# Substitutions in a minibinder against a nucleotidyltransferase domain protein

The target, a nucleotidyltransferase domain protein from Eubacteriales: MKRLDLFGSFATGTSTPTSDIDFVVYGCNNLIKLETDLEQIETLRKIDIFDYDSIHNEFLREDIHKYGKQIY

The starting design, a 92-residue minibinder: SNPLIAIYKVILEADMKDYKLLKKLVEKNKNSKSKKIQKVVGKSIIARKAFDDLMNKIKKKGLSFEDEEVLKALIKAGSKDSKLLVEILALN

Predicted complex (target, then binder):
């Protein structure tokens, strides 16, 4: 993959103990492999992985652009 | 720099944030008359000792916090604190 951003409540500092952790990937050729690798992690939090090229919702794209933080 | 390592670090940071809140709630509730709350308090003490022992072992062995297996072990240990936080919040 070319890039990975954290977005949503963890990027804005508004997370709660039950908040999902939201990531967006750019230029990822094998998202299924990434999701499979993440299933091995023993965490209670839901980990959401979005493929930026597959996102068509304008509000979601705006949130990623405005508040997203690159971590890779 | 591995993208999985970046994700693991965010997960671990989330667990450590949960631990900070759990620590405060455990201190406030350590003398509670509720048997359910006392059970969570006891489990929290045990979980904290286990996490701290793991952290000290990593440091003494000179293991890297960029290592996938080190991060996985810390997340596994830290997830116990996150579970206990959810439990104690549900008990009010």
């Amino acid at each position: 993959m070319k890039r990975l951003d954290l977005f949503g409540s963890f990027a804005t500092g508004t997370s709660t103990p039950t908040s999902d952790i939201d990531f967006v990937v750019y230029g990822c050729n094998n998202l299924i492999k990434l999701e499979t690798d993440l299933e091995q992690i023993e965490t209670l939090r839901k980990i959401d992985i979005f493929d930026y090229d597959s996102i068509h919702n304008e509000f979601l794209r705006e949130d990623i652009h405005k508040y997203g933080k690159q971590i890779y | 720099s591995n993208p999985l390592i970046a994700i693991y670090k965010v997960i671990l940071e989330a667990d450590m944030k949960d631990y900070k809140l759990l620590k405060k709630l455990v201190e406030k509730n350590k003398n509670s008359k509720s048997k359910k709350i006392q059970k969570v308090v006891g489990k929290s003490i045990i979980a904290r000792k286990a996490f701290d022992d793991l952290m000290n072992k990593i440091k003494k062995k000179g293991l890297s916090f960029e290592d996938e297996e080190v991060l996985k072990a810390l997340i596994k240990a830290g997830s116990k604190d996150s579970k206990l936080l959810v439990e104690i919040l549900a008990l009010n």

The binder meets the target with its first and third helices. Helix 1 lies across a hydrophobic surface that includes the target's strand residues Leu4, Leu6, Phe23 and Ile47 and helical residues Phe10, Leu34 and Leu38. Helix 3 covers the target's loops at Pro17 and from Ile41 to Leu44.

All structures and binding effects here are computed estimates, and confirming them would take experiments. Each design is built on the incumbent, the best so far, and is discarded unless it takes that place.

## L4G/I75P

With L4G/I75P installed, the binder is predicted to be far inferior to the starting design. Its Leu4 had rested on the target's Leu34, Asp37 and Leu38, and its Ile75 on Ile41; now no reliable bound arrangement emerges. Glycine removes a hydrophobic side chain and proline interrupts helical hydrogen bonding, so either could be responsible.

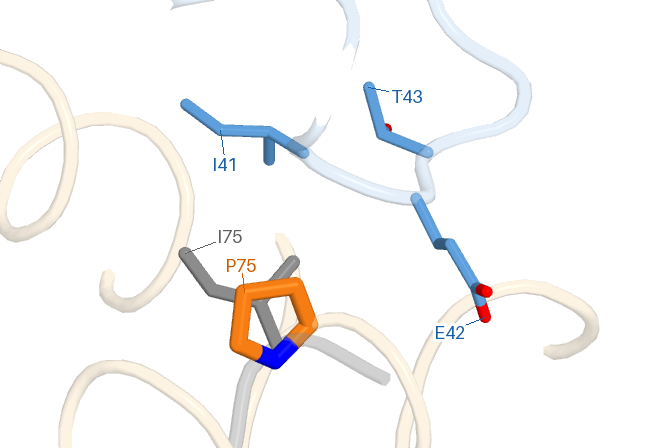
I75P beside target Ile41, Glu42 and Thr43, with the old side chain gray, the new one orange and target residues blue. In every panel, a dashed line is a polar contact in that particular model; only those that persist from model to model count as bonds in the text.

## I7F/S79W

The binder with I7F/S79W is predicted to underperform the incumbent by a wide margin. Its Phe7 keeps isoleucine's contacts with target Leu4, Phe23 and Leu38 and adds Met1 and Leu34. Trp79 lies against the target's Glu42, Thr43 and Leu44, which serine only grazed, but binder Lys76 loses its salt bridge to Glu42. One or both rings may be too bulky.

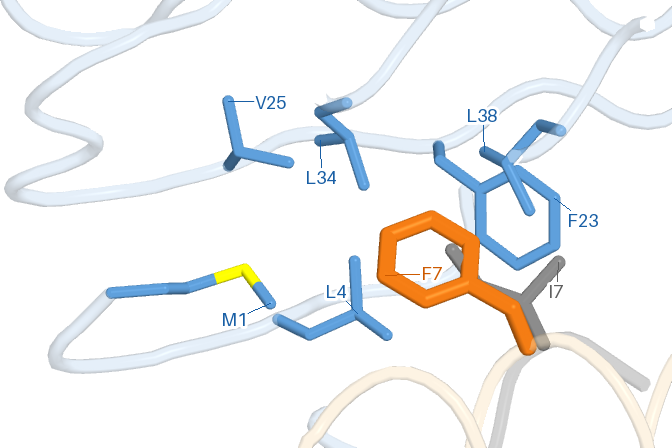
I7F among target Met1, Leu4, Phe23, Leu34 and Leu38.

## D15E

With D15E, the binder ranks above the incumbent in predicted binding. Its Asp15 hardly reached target Thr43, whereas glutamate, a methylene longer, hydrogen-bonds to it. Binder Ile11 also settles against Thr43, and these gains apparently outweigh a lost hydrogen bond from binder Lys17 to target Ser15. This design becomes the incumbent.

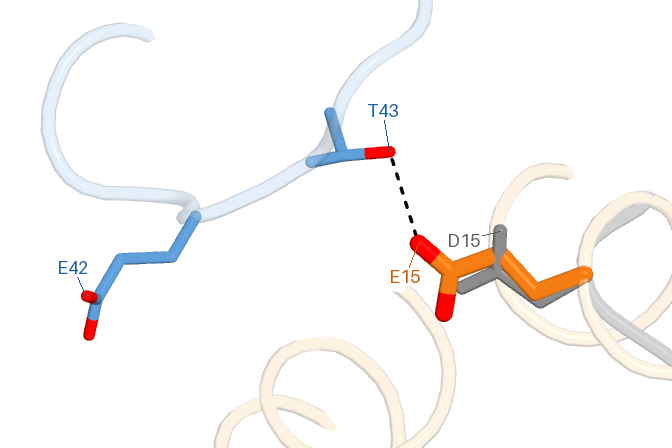
D15E near target Glu42 and Thr43.

## Y8W

Carrying Y8W, the binder is expected to bind the target less readily. Its Tyr8 leaned on target Ile41, and tryptophan touches Leu38 as well. The added contact does not explain the decline, though the larger ring may fit awkwardly here.

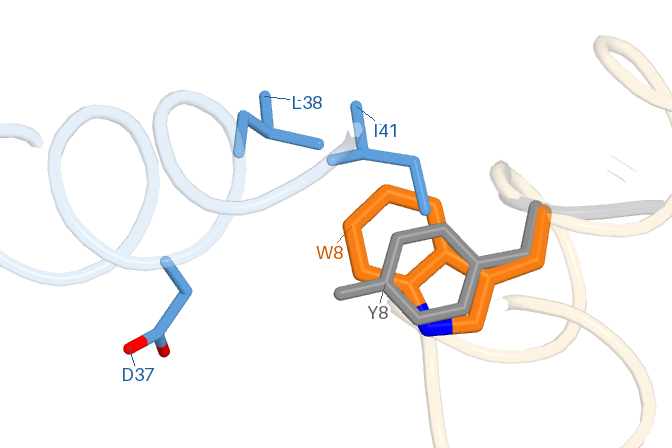
Y8W beside target Asp37, Leu38 and Ile41.

## N2G/A14I/L89W

With N2G/A14I/L89W in place, the model predicts a superior binder. Its Ile14 retains alanine's contacts with target Phe10 and Arg45 and extends to Ile21, plausibly filling hydrophobic space. Trp89 spreads over the target's Thr16, Pro17 and Thr18, where leucine met only Pro17. Gly2, like the asparagine before it, just brushes target Tyr72.

Elsewhere, binder Val10 gains target Ile71 and binder Val86 gains Pro17 and Thr18, while binder Ile11 leaves Thr43. The credit cannot be divided among the substitutions, and all three carry forward.

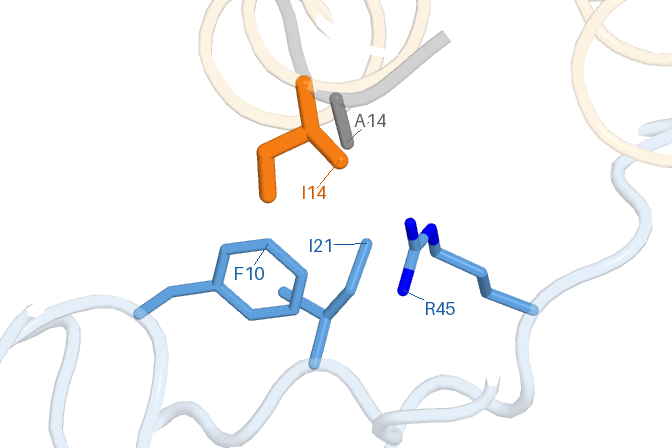
A14I among target Phe10, Ile21 and Arg45.

## D18E/K76Y/S79Y

The binder with D18E/K76Y/S79Y falls far short of the incumbent in computed affinity. Its Glu18 preserves the salt bridge to target Arg45, but Tyr76, being uncharged, keeps only the packing against target Glu42. Tyr79 spans the target's Glu42 to Leu44, where serine met Thr43.

The binder also loses Glu15's hydrogen bond to Thr43, Ile14's contact with Arg45 and Leu85's with Pro17. Lost charge pairing and crowding of the loop are both plausible causes.

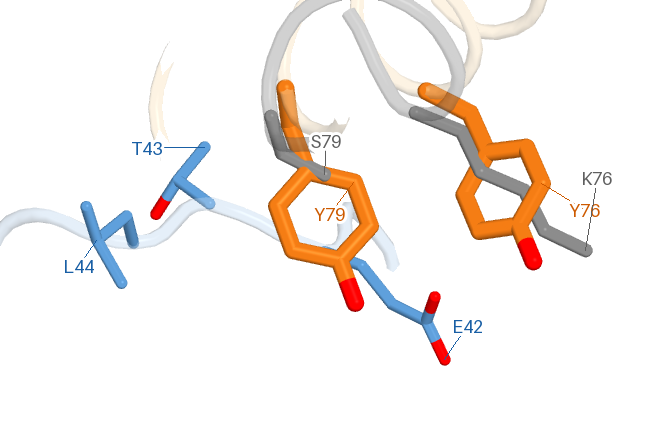
S79Y and K76Y along target Glu42, Thr43 and Leu44.

## I14L/K76Y

With I14L/K76Y, predicted binding ranks far below the incumbent's. Binder Leu14 holds target Phe10 and Ile21 but lets go of Arg45. Binder Tyr76 again gives up the salt bridge to target Glu42, and although binder Lys83 forms one instead, that does not appear to rescue the design. Either substitution could be at fault.

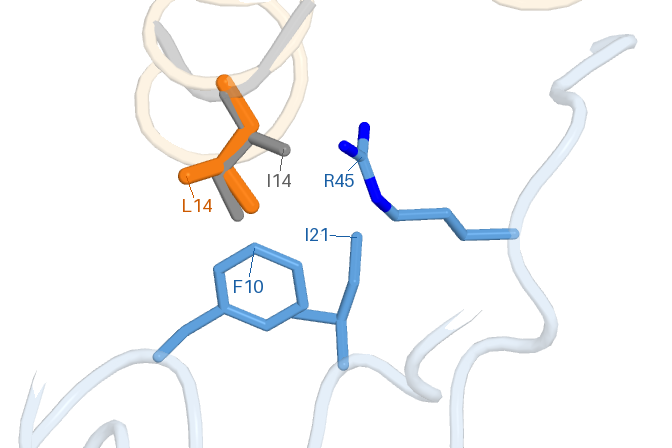
I14L with target Phe10, Ile21 and Arg45.

## Y8I/E68P

Given Y8I/E68P, the binder is expected to bind the target more readily. Its Ile8 sits on target Ile41 as tyrosine did, and its Ile11 and Ile75 both gain contact with target Thr43. A compact side chain may let the helices seat better, which would fit the tryptophan result. Binder position 68 has no lasting target contact as either residue, but proline could act through the fold. The pair enters the incumbent together.

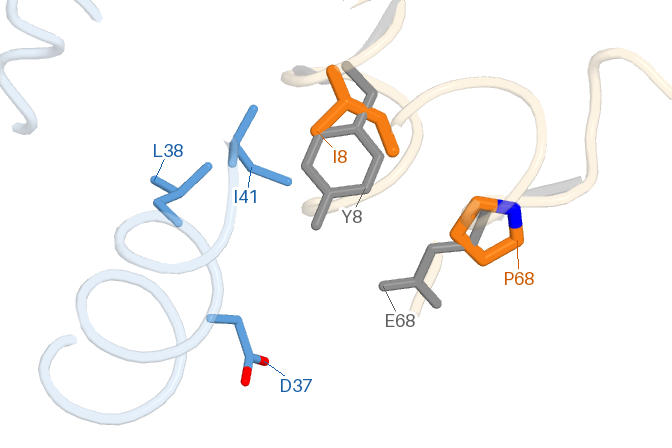
Y8I and E68P, with target Asp37, Leu38 and Ile41.

## P3N/L4H/I7V

With P3N/L4H/I7V installed, the binder is predicted to be much inferior. Its Asn3 keeps proline's contacts with target Met1 and Tyr72, but His4 only skims Asp37 and Leu38, where leucine was seated. The shorter Val7 retains target Leu4, Phe23 and Leu38 but loses Leu34. Together they probably thin the hydrophobic packing at the start of helix 1.

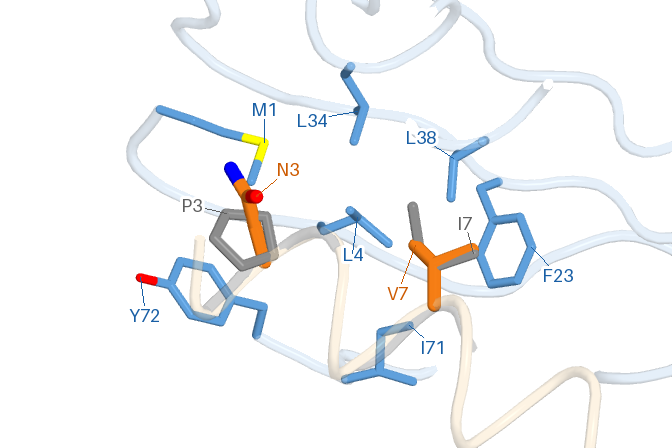
I7V and P3N near target Met1, Leu4, Phe23, Leu34, Leu38 and Tyr72.

## L85I

The binder with L85I underperforms the incumbent in the model. Either residue contacts target Pro17, but with isoleucine the binder's Ile11, Ile75 and Ser79 all leave target Thr43, while its Ile11 picks up Ile41 and its Ser82 picks up Pro17. Branching nearer the backbone may shift how the binder sits.

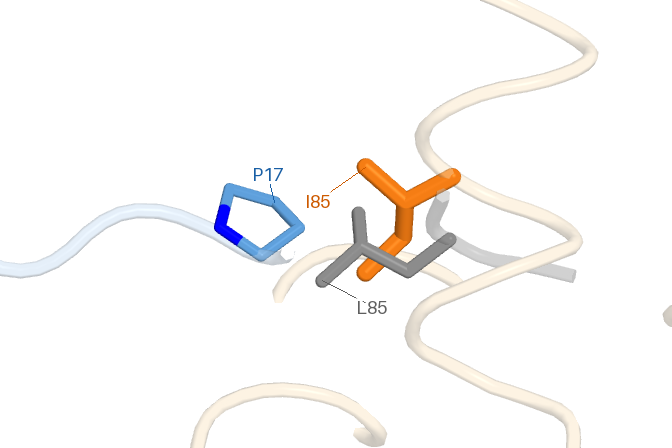
L85I against target Pro17.

## K72N

With K72N, the binder ranks below the incumbent in predicted affinity. The long aliphatic stem of its Lys72 lay on target Ile41, which asparagine scarcely reaches, and binder Ser82 loses target Leu44. Lysine seems to serve partly as a packing residue here.

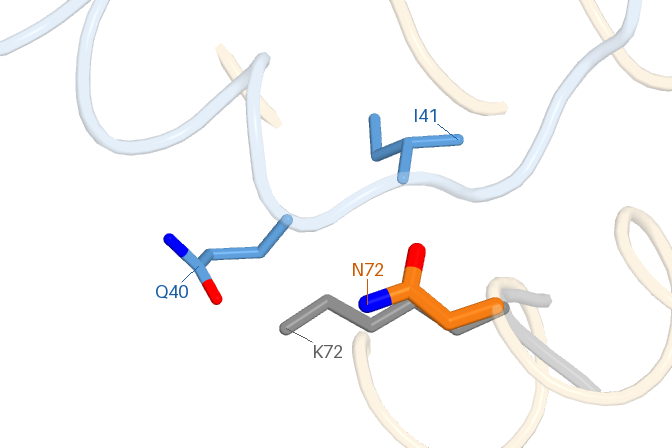
K72N beside target Gln40 and Ile41.

## I14D

Carrying I14D, the binder is expected to bind far less readily. Its Asp14 still touches target Phe10 and forms a salt bridge with Arg45, but loses Ile21. Meanwhile binder Asp18 loses its own bridge to Arg45, and binder Val10 leaves target Leu6 and Ile71. The new ion pair thus only replaces an old one, probably at the cost of placing charge against a hydrophobic patch.

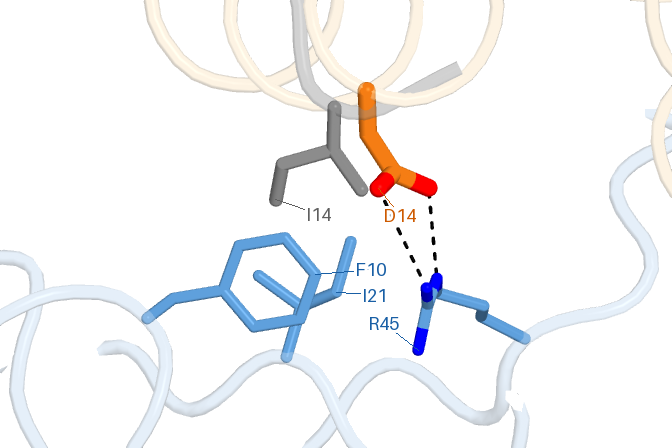
I14D among target Phe10, Ile21 and Arg45.

## K72D

With K72D in place, the model predicts a far inferior binder. As with asparagine, the short side chain hardly meets target Ile41, and binder Ser82 leaves target Leu44. The contacts do not explain the steeper fall, but a negative charge may be unwelcome near the target's acidic residues, such as Glu42.

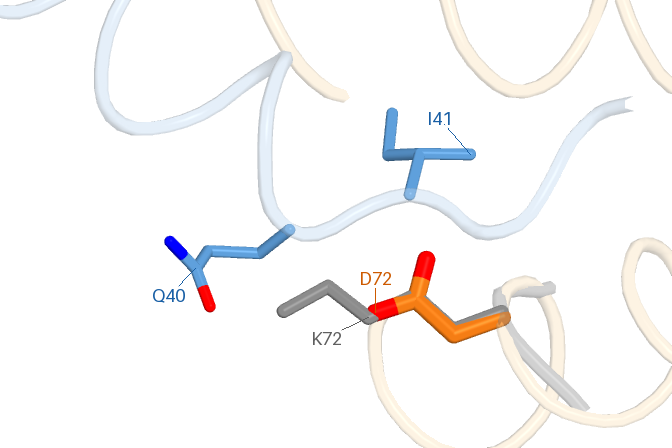
K72D beside target Gln40 and Ile41.

## I14L

The binder with I14L alone is predicted to trail the incumbent badly. Its Leu14 again keeps target Phe10 and Ile21 but misses Arg45, while binder Val10 loses target Leu6 and binder Ser82 loses Leu44. Since leucine and isoleucine are isomers, shape appears to matter as well as hydrophobicity. This substitution could by itself account for the I14L/K76Y result.

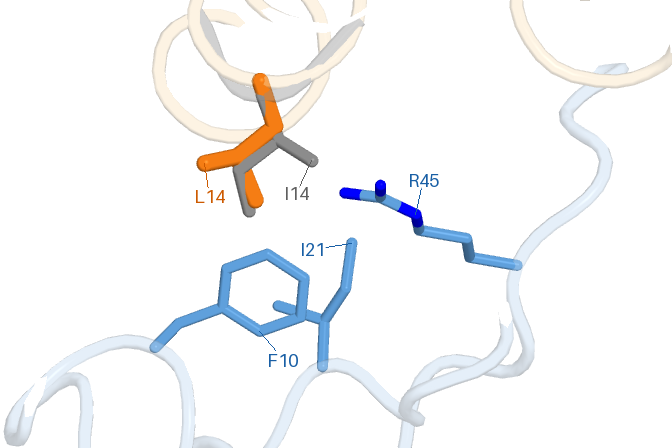
I14L with target Phe10, Ile21 and Arg45.

## V10A/I11M/I14E

With V10A/I11M/I14E, the binder ranks far below the incumbent in predicted binding, and no dependable complex is modelled. Its Val10 had covered target Leu6, Phe23 and Ile71, its Ile11 Thr43 and Ile47, and its Ile14 Phe10, Ile21 and Arg45. Shrinking, reshaping and charging these neighbors at once probably dismantles the center of the interface.

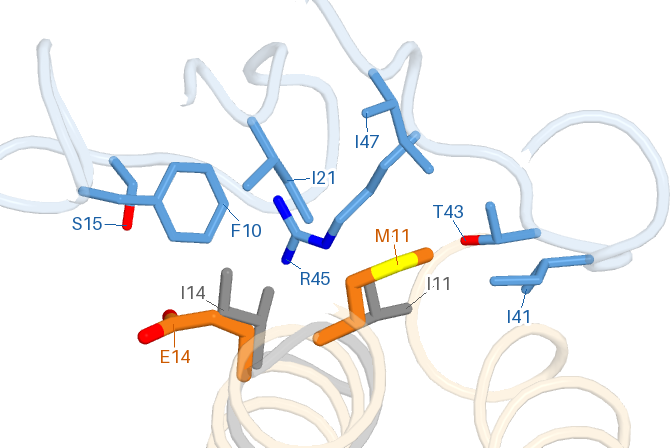
I11M and I14E near target Phe10, Ile21, Thr43, Arg45 and Ile47.

## P3D/K76R

Given P3D/K76R, the binder is expected to bind much less readily. Its Asp3 still touches target Met1 and hydrogen-bonds to that residue's backbone, but loses Tyr72. Binder Arg76, although positive, makes no salt bridge and only grazes target Glu42. Binder Ala6 moves from target Ile71 to Tyr72, and binder Ile11 and Ile75 leave Thr43. Neither substitution can be singled out.

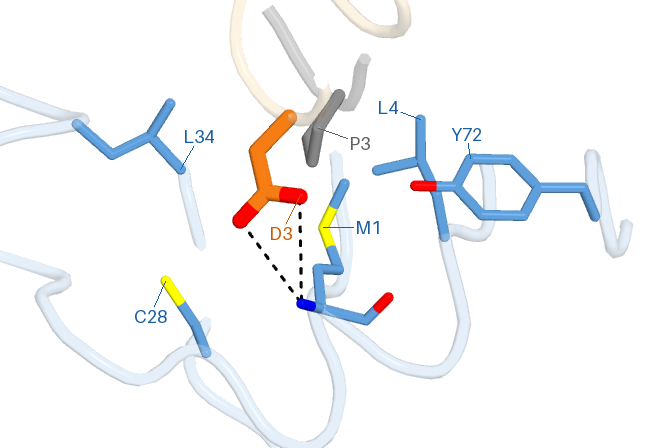
P3D near target Met1, Leu4, Leu34 and Tyr72.

## The final design

The best design overall carries N2G/Y8I/A14I/D15E/E68P/L89W. It is predicted to bind far better than the starting design, with a confidently modelled interface.

Its sequence: SGPLIAIIKVILEIEMKDYKLLKKLVEKNKNSKSKKIQKVVGKSIIARKAFDDLMNKIKKKGLSFEDPEVLKALIKAGSKDSKLLVEIWALN

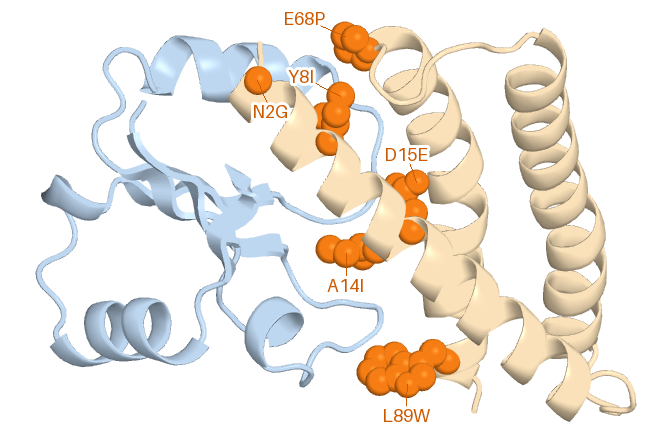
The final complex, with the target pale blue, the binder pale orange and the side chains that differ from the start as orange spheres.

## What this target wants

The predictions favor a closely fitted aliphatic face on helix 1, with binder Leu4, Ile7, Val10 and Ile11 covering the target surface around Leu38, Phe23, Leu6 and Ile47, and Pro3 against Met1 and Tyr72. These residues were changed only in combinations, so their individual importance is uncertain. The evidence is clearer at binder position 14, where isoleucine suits target Phe10, Ile21 and Arg45 far better than leucine or aspartate. At position 8, a compact hydrophobic residue appears to suit target Ile41.

The favored polar contacts join binder Glu15 to target Thr43, binder Asp18 to Arg45 and binder Lys76 to Glu42. Helix 3 does best with a long lysine at 72 over target Ile41 and leucine at 85 on Pro17, with Trp89 a plausible help on that loop.

The predictions disfavor acid at binder position 14, short polar residues at 72 and tryptophan at 8. They also caution, from combined substitutions only, against large rings at 7, 76 and 79, and against glycine at 4 or proline at 75. Extra contacts alone are a poor guide, since several designs gain them and still lose predicted affinity.